Engineer: The site features a helix leucine that the starting nanobody both packs against and hydrogen-bonds to. It belongs to our target, a putative KH-domain RNA-binding protein, possibly ribosomal, from Pseudomonadota.

Target: MDTSLKQSLKAKAHHLKPVVLMGAKGLTLPVIEETNVALLAHELIKVKINGIEKSERQIIAIELCKQLHAELIQLIGNTAIIYRENVTD

Starting nanobody: QVQLQESGGGLVQPGGSLRLSCAASGFNFRVYFMSWVRQAPEKGLEWVSTIEGISETAYYKDSVKGRFTVSRDNAKNTLYLQMNSLKPEDAAQYYCARVKGINLDSGSFEYDLRGQGTQVTVSS

Backbone model:
């Protein structure tokens, strides 16, 4: 991802509220499906990762993004900022 | 350093049972979805089962449902496949694989790591 684009997305994300909540069960198929729907609707979203140890939150955020072919823009505390550009056939 | 190593394959009669193991090392095993896939001679790779990381929710190919049970021990970084009521069609090289992605349109899993496999042979 281009550095200029990444900085622009960080700035836009500052005012977003979380639209996906991940709980103590971590990465699950329902969470992946819900995150995909949110990315299709908004392209840039926040995912709150609750009930997960700090050391594992980054791994889980990276894995969520890999599974959805999305970019992890930033992880701040328990909030992951995730981006996926919608592509039209 | 990042490895998956399968074991537990062998020769069994139809109706028999085997338990496969997959030892994982070099990564945080418990956060990843893991799958069992298999390949018979002259066939492509076939999905068998997937298990979620922390929740341990399991999914199965229809033809193995009720006969196979996938499980994991996250404290030991080990994935298991209990195979009961084995049929000749189950004979294959079995691989454990780490999931890197899910194609939600097709329902297929994508993998970024796979072991060397373990052979399951079913013959009378």
């Amino acid at each position: 991802m281009d550095t200029s684009l990444k900085q622009s997305l960080k700035a836009k994300a500052h005012h977003l509220k979380p639209v996906v909540l991940m709980g103590a069960k971590g990465l699950t198929l329902p969470v992946i499906e819900e995150t995909n729907v949110a990315l299709l609707a908004h392209e840039l979203i926040k995912v709150k990762i609750n009930g997960i140890e700090k050391s594992e939150r980054q791994i889980i955020a990276i894995e969520l993004c890999k599974q959805l072919h999305a970019e992890l823009i930033q992880l701040i505390g328990n909030t992951a900022i995730i981006y996926r550009e919608n592509v039209t056939d | 350093q990042v490895q998956l190593q399968e074991s537990g394959g062998g020769l069994v009669q139809p109706g028999g049972s085997l338990r496969l193991s997959c030892a994982a090392s070099g990564f945080n095993f418990r956060v990843y979805f893991m799958s069992w896939v298999r390949q018979a001679p002259e066939k492509g790779l076939e999905w068998v089962s997937t298990i979620e990381g922390i929740s341990e929710t399991a999914y199965y190919k229809d033809s193995v449902k009720g006969r196979f049970t996938v499980s994991r021990d996250n404290a030991k970084n080990t994935l298991y496949l209990q195979m009961n009521s084995l049929k000749p069609e189950d004979a294959a090289q079995y691989y454990c694989a780490r999931v890197k992605g899910i194609n939600l349109d097709s329902g297929s899993f994508e993998y970024d790591l796979r072991g060397q496999g373990t052979q399951v042979t079913v013959s009378s």

How do they meet?

Analyst: Every structure and outcome here comes from prediction, with no affinity measured. Numbering runs sequentially along each chain, without an antibody scheme. That leucine is target L29, met by the binder's CDR2. CDR1 reaches the target helix carrying E56, I59, I60 and E63, while CDR3 reaches target N36, Q67 and H69.

Engineer: What does I102→Y do in the binder's CDR3?

Analyst: It gives a predicted gain and becomes the running best. Isoleucine only grazes target L29, I32 and Q67. Tyrosine rests against L29, as binder F109 now does too, so better coverage of that leucine may be the reason.

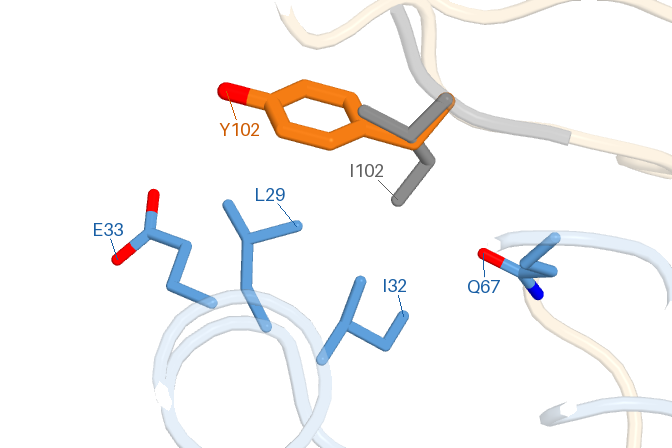
I102→Y is shown near target L29, I32 and Q67, with the old side chain gray, the new one orange and target residues blue. Only one of the repeated predictions is pictured each time, with dashes for its possible hydrogen bonds; a bond that most other predictions lack is treated as absent in the text.

Engineer: And N28→D + I54→L + S55→R + Y102→I on top of that?

Analyst: That variant is predicted to bind far worse. The original residues touch target I59, K25 and L29, but the variant cannot be placed reliably, so its contacts are unknown. An aspartate near target E56 might be repelled, though nothing isolates that.

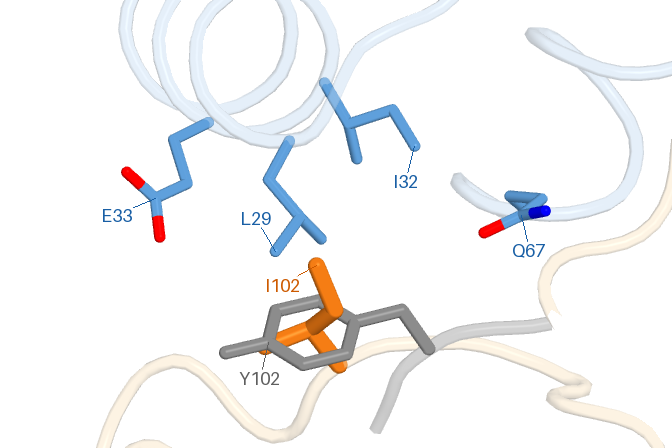
Y102→I is shown with target L29, I32, E33 and Q67.

Engineer: What about I54→Q + Y102→N?

Analyst: A large predicted loss, with no dependable binding geometry. Binder I54 in CDR2 lies against target K25, and Y102 against target L29. Polar amides may be poor replacements for that packing.

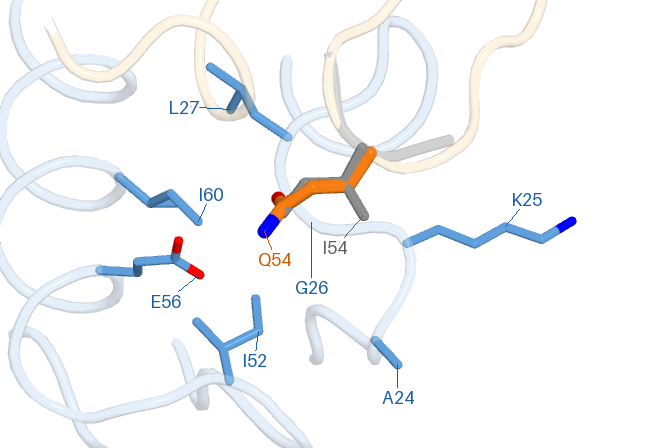
I54→Q is shown among target residues including K25, I52 and E56.

Engineer: How does E52→R + Y102→F + F109→Y fare?

Analyst: It is expected to hurt badly, and its placement is uncertain. Binder E52 touches target T28 and hydrogen-bonds to the L29 backbone. Arginine's side chain cannot accept such a bond, a plausible cause, but both aromatics on L29 change too.

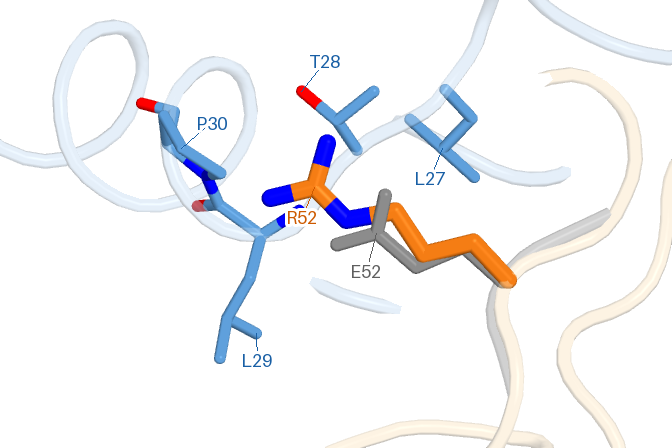
E52→R is overlaid on the earlier design's pose beside target T28, L29 and P30.

Engineer: Suppose we take Y32→F + G101→F + D105→F + S108→P.

Analyst: This is expected to enhance affinity, and all four carry forward. In CDR1, F32 gives up tyrosine's hydrogen bond to target E63 but packs against both I59 and E63. Where glycine only brushes target Q67, F101 lies against Q67 and H69. Binder positions 105 and 108 make no lasting contact either way, and F109 leaves target L29. The added packing may outweigh what is lost.

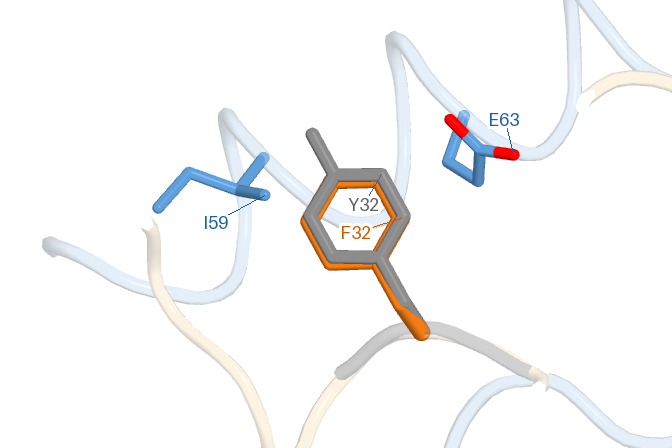
Y32→F is shown beside target I59 and E63.

Engineer: What follows from N103→G + Y111→F?

Analyst: The variant is predicted to bind better and becomes the running best. Neither CDR3 position touches the target consistently, before or after, so the contacts leave this unexplained.

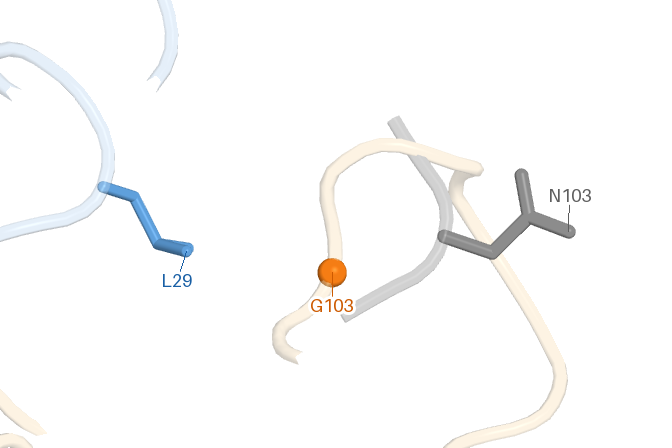
N103→G is shown near target L29, with the old binder overlaid on the new pose.

Engineer: And I54→A + L104→I?

Analyst: A predicted loss, so the pair is dropped. Alanine still touches target K25, I104 keeps target I32 and adds E33, and binder N28 gains packing against target E56. Those contacts don't explain the decline, though alanine may bury less surface.

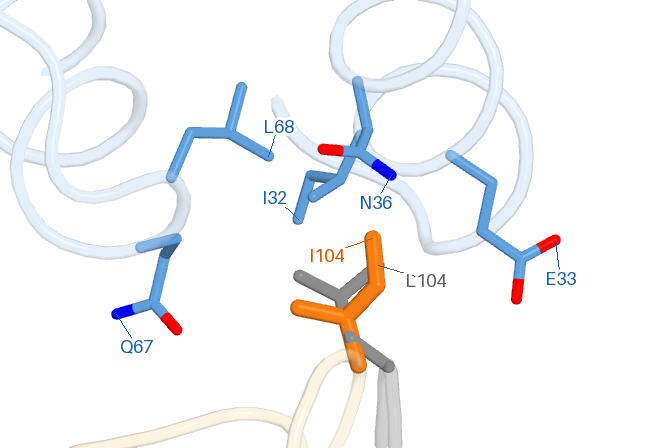
L104→I is shown with target I32, E33, N36, Q67 and L68.

Engineer: How about F33→S + I54→M + S55→R?

Analyst: Much less likely to bind, by the model, which finds no convincing arrangement. Binder F33 covers target L27, T28 and L29, a largely nonpolar patch that serine probably cannot fill. Arginine also brings positive charge toward target K25.

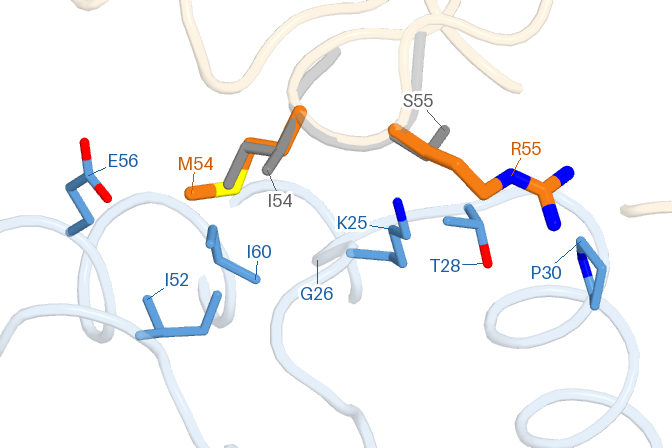
I54→M + S55→R is shown with target residues including K25, G26 and T28.

Engineer: What happens with Y102→P + G103→N?

Analyst: Predicted binding is about unchanged, and the running best stays. Binder Y102 by now touches target L29, I32 and Q67 and hydrogen-bonds to E63 and Q67. Proline holds none of these, and position 103 stays out of contact. Other contacts rearrange, with new hydrogen bonds from binder N28 to target E56 and binder K100 to target H69. These may compensate, and the tyrosine appears dispensable in this setting.

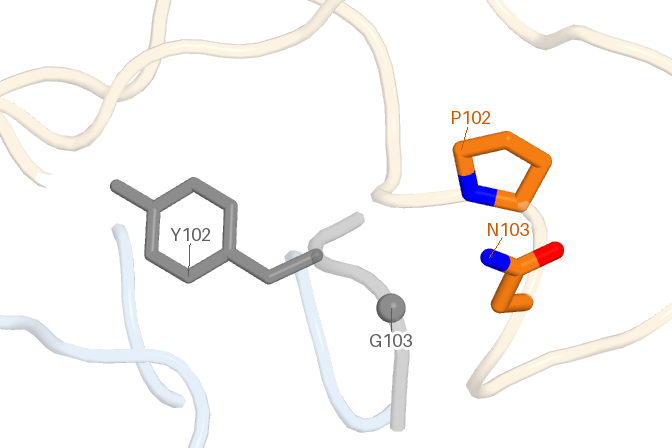
Y102→P + G103→N is shown with the old binder overlaid on the new pose.

Engineer: And V31→N + F101→L?

Analyst: It is expected to reduce affinity sharply, leaving no trustworthy pose. Binder V31 sits against target E56, I59 and I60, where an amide may be costly to bury. The ring lying on target Q67 and H69 also goes, so either substitution could be responsible.

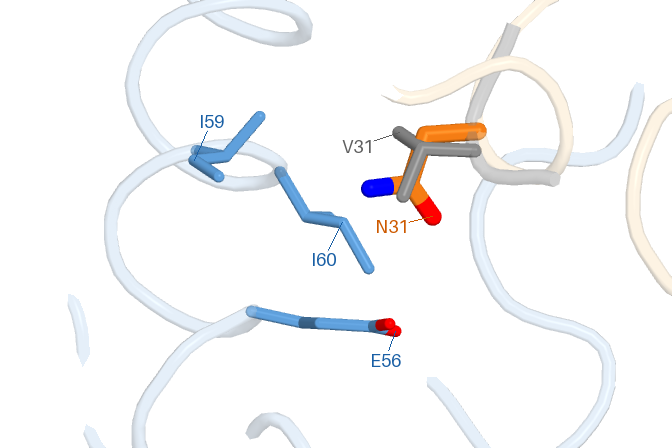
V31→N is shown beside target E56, I59 and I60.

Engineer: What does F32→P do alone?

Analyst: It is predicted to bind worse. Proline loses the ring's contacts with target I59 and E63, although binder V31 picks up E63. Lost packing is a likely cause, perhaps along with a constrained CDR1 backbone.

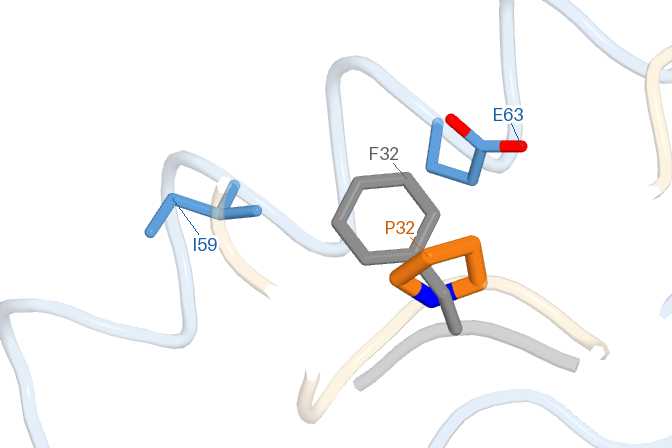
F32→P is shown with target I59 and E63.

Engineer: How does F33→L + L104→I + F105→R compare?

Analyst: It is expected to help, and becomes the running best. Binder L33 keeps target L27 and L29 and trades T28 for I32, making its partners all aliphatic. Position 104 lets go of target I32, and 105 remains without steady contact. The pose shifts: binder V99 and F101 replace K100 in backbone hydrogen bonding to target Q67, and N28 bonds to target E56, while R30 and V31 lose some packing. Leucine may fit the patch better, but its share can't be separated.

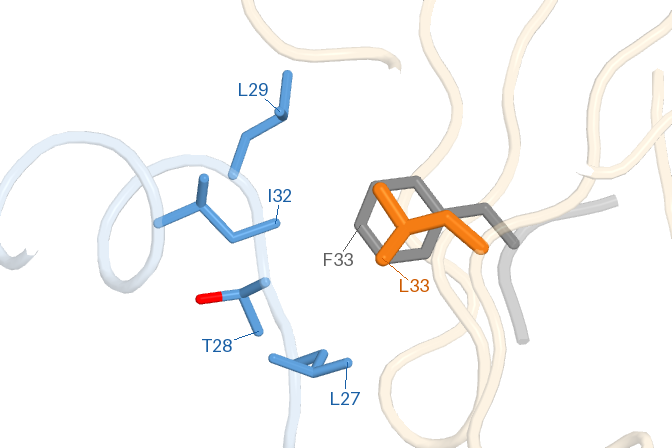
F33→L is shown with target L27, T28, L29 and I32.

Engineer: From there, L33→S + I54→Y + S55→F?

Analyst: A large predicted loss, without a reliable complex to inspect. Serine again replaces a hydrophobic side chain over target L27 and L29, and two rings may crowd the place where binder I54 and S55 meet target K25.

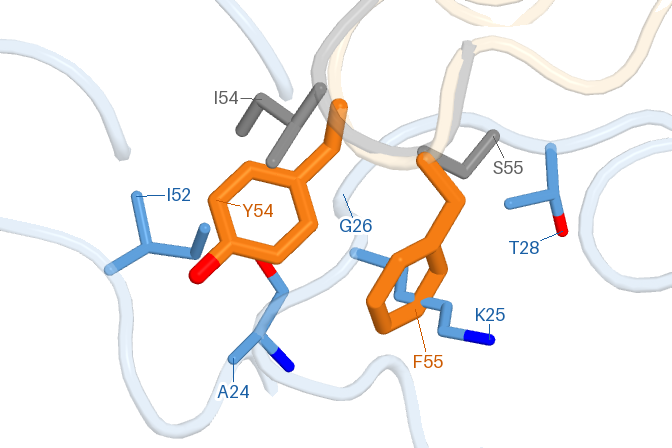
I54→Y + S55→F is overlaid on the earlier design's pose near target A24, K25 and G26.

Engineer: What about N28→P + F32→Y + Y102→V + R105→G?

Analyst: This one is predicted to bind far worse. Binder P28 keeps target I59 but loses the E56 hydrogen bond, and Y32 keeps target E63 but loses I59. V102 exchanges target N36 and L68 for L29, I32 and a backbone bond to Q67, while 105 stays uninvolved. Binder L33 also loses target I32, and F101 its bond to target Q67. These losses may together outweigh the new contacts.

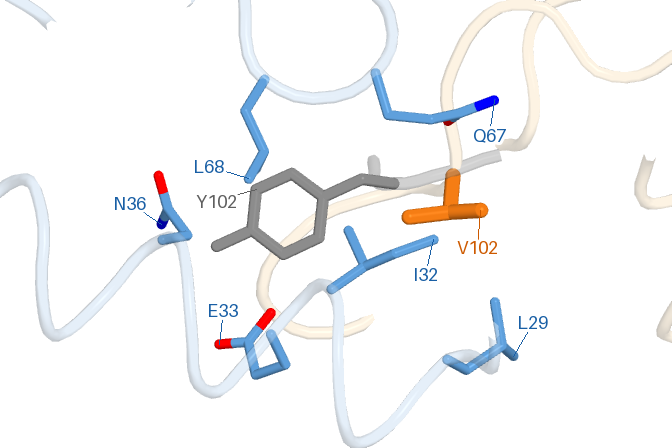
Y102→V is shown among target residues including L29, I32, N36 and Q67.

Engineer: And S55→T + F101→L?

Analyst: By the model, it is much less likely to bind. Yet T55 still touches target K25, and L101 retains target L29 and the backbone bond to Q67. Binder Y102 loses its hydrogen bond to target N36 and gains packing against H69, which hardly explains so large a drop.

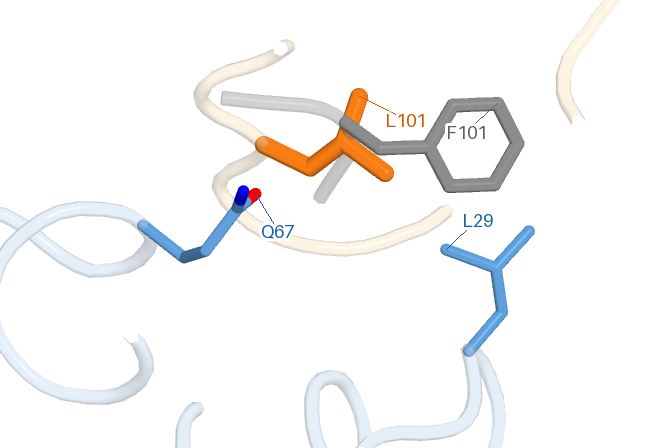
F101→L is shown near target L29 and Q67, with the old binder overlaid on the new pose.

Engineer: What comes of R30→Y + E52→Y + I54→Q?

Analyst: It is expected to reduce affinity greatly, and no credible pose emerges. It replaces the side chains that form a salt bridge with target E56, bond to the L29 backbone and rest on K25. Any of these could matter.

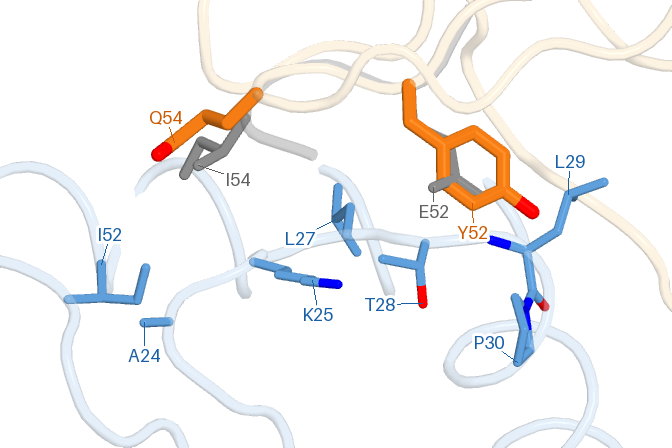
E52→Y + I54→Q is overlaid on the earlier design's pose near target K25, T28 and L29.

Engineer: Which design is best overall?

Analyst: The one reached with F33→L + L104→I + F105→R. Relative to the start, it carries Y32→F + F33→L + G101→F + I102→Y + N103→G + L104→I + D105→R + S108→P + Y111→F. It is predicted to bind far better, with a confidently modelled interface.

Final nanobody: QVQLQESGGGLVQPGGSLRLSCAASGFNFRVFLMSWVRQAPEKGLEWVSTIEGISETAYYKDSVKGRFTVSRDNAKNTLYLQMNSLKPEDAAQYYCARVKFYGIRSGPFEFDLRGQGTQVTVSS

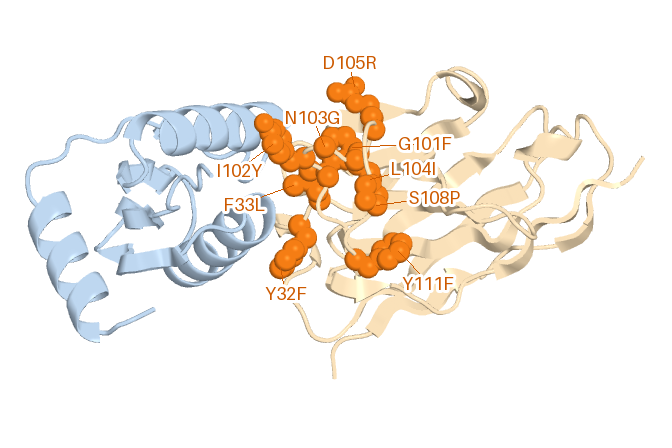
The whole final complex is shown with the target pale blue, the binder pale orange and side chains that differ from the start as orange spheres.

Engineer: So what does this target want from a binder?

Analyst: The predictions favor nonpolar CDR1 side chains: V31 and F32 on the target helix around I59 and I60, and L33 on target L27, L29 and I32. They favor an aromatic at binder 101 near target L29, with CDR3 backbone bonds to target Q67, and retaining binder I54 and a small S55 beside target K25. Polar contacts surround this packing: binder N28 and R30 with target E56, binder E52 with the target L29 backbone, binder E110 with target H69, and binder Y102 with target N36, although that tyrosine is replaceable in one setting.

They disfavor proline at binder 32. Variants with polar residues at 31 or 33, leucine at 101, or replacements at 52, 54 or 55 also have worse predicted binding, but those substitutions always come in combinations, so each warning is tentative. Like charges remain close, binder R98 to target K66 and binder D112 to target E63, and no substitution at those binder positions tests whether they matter.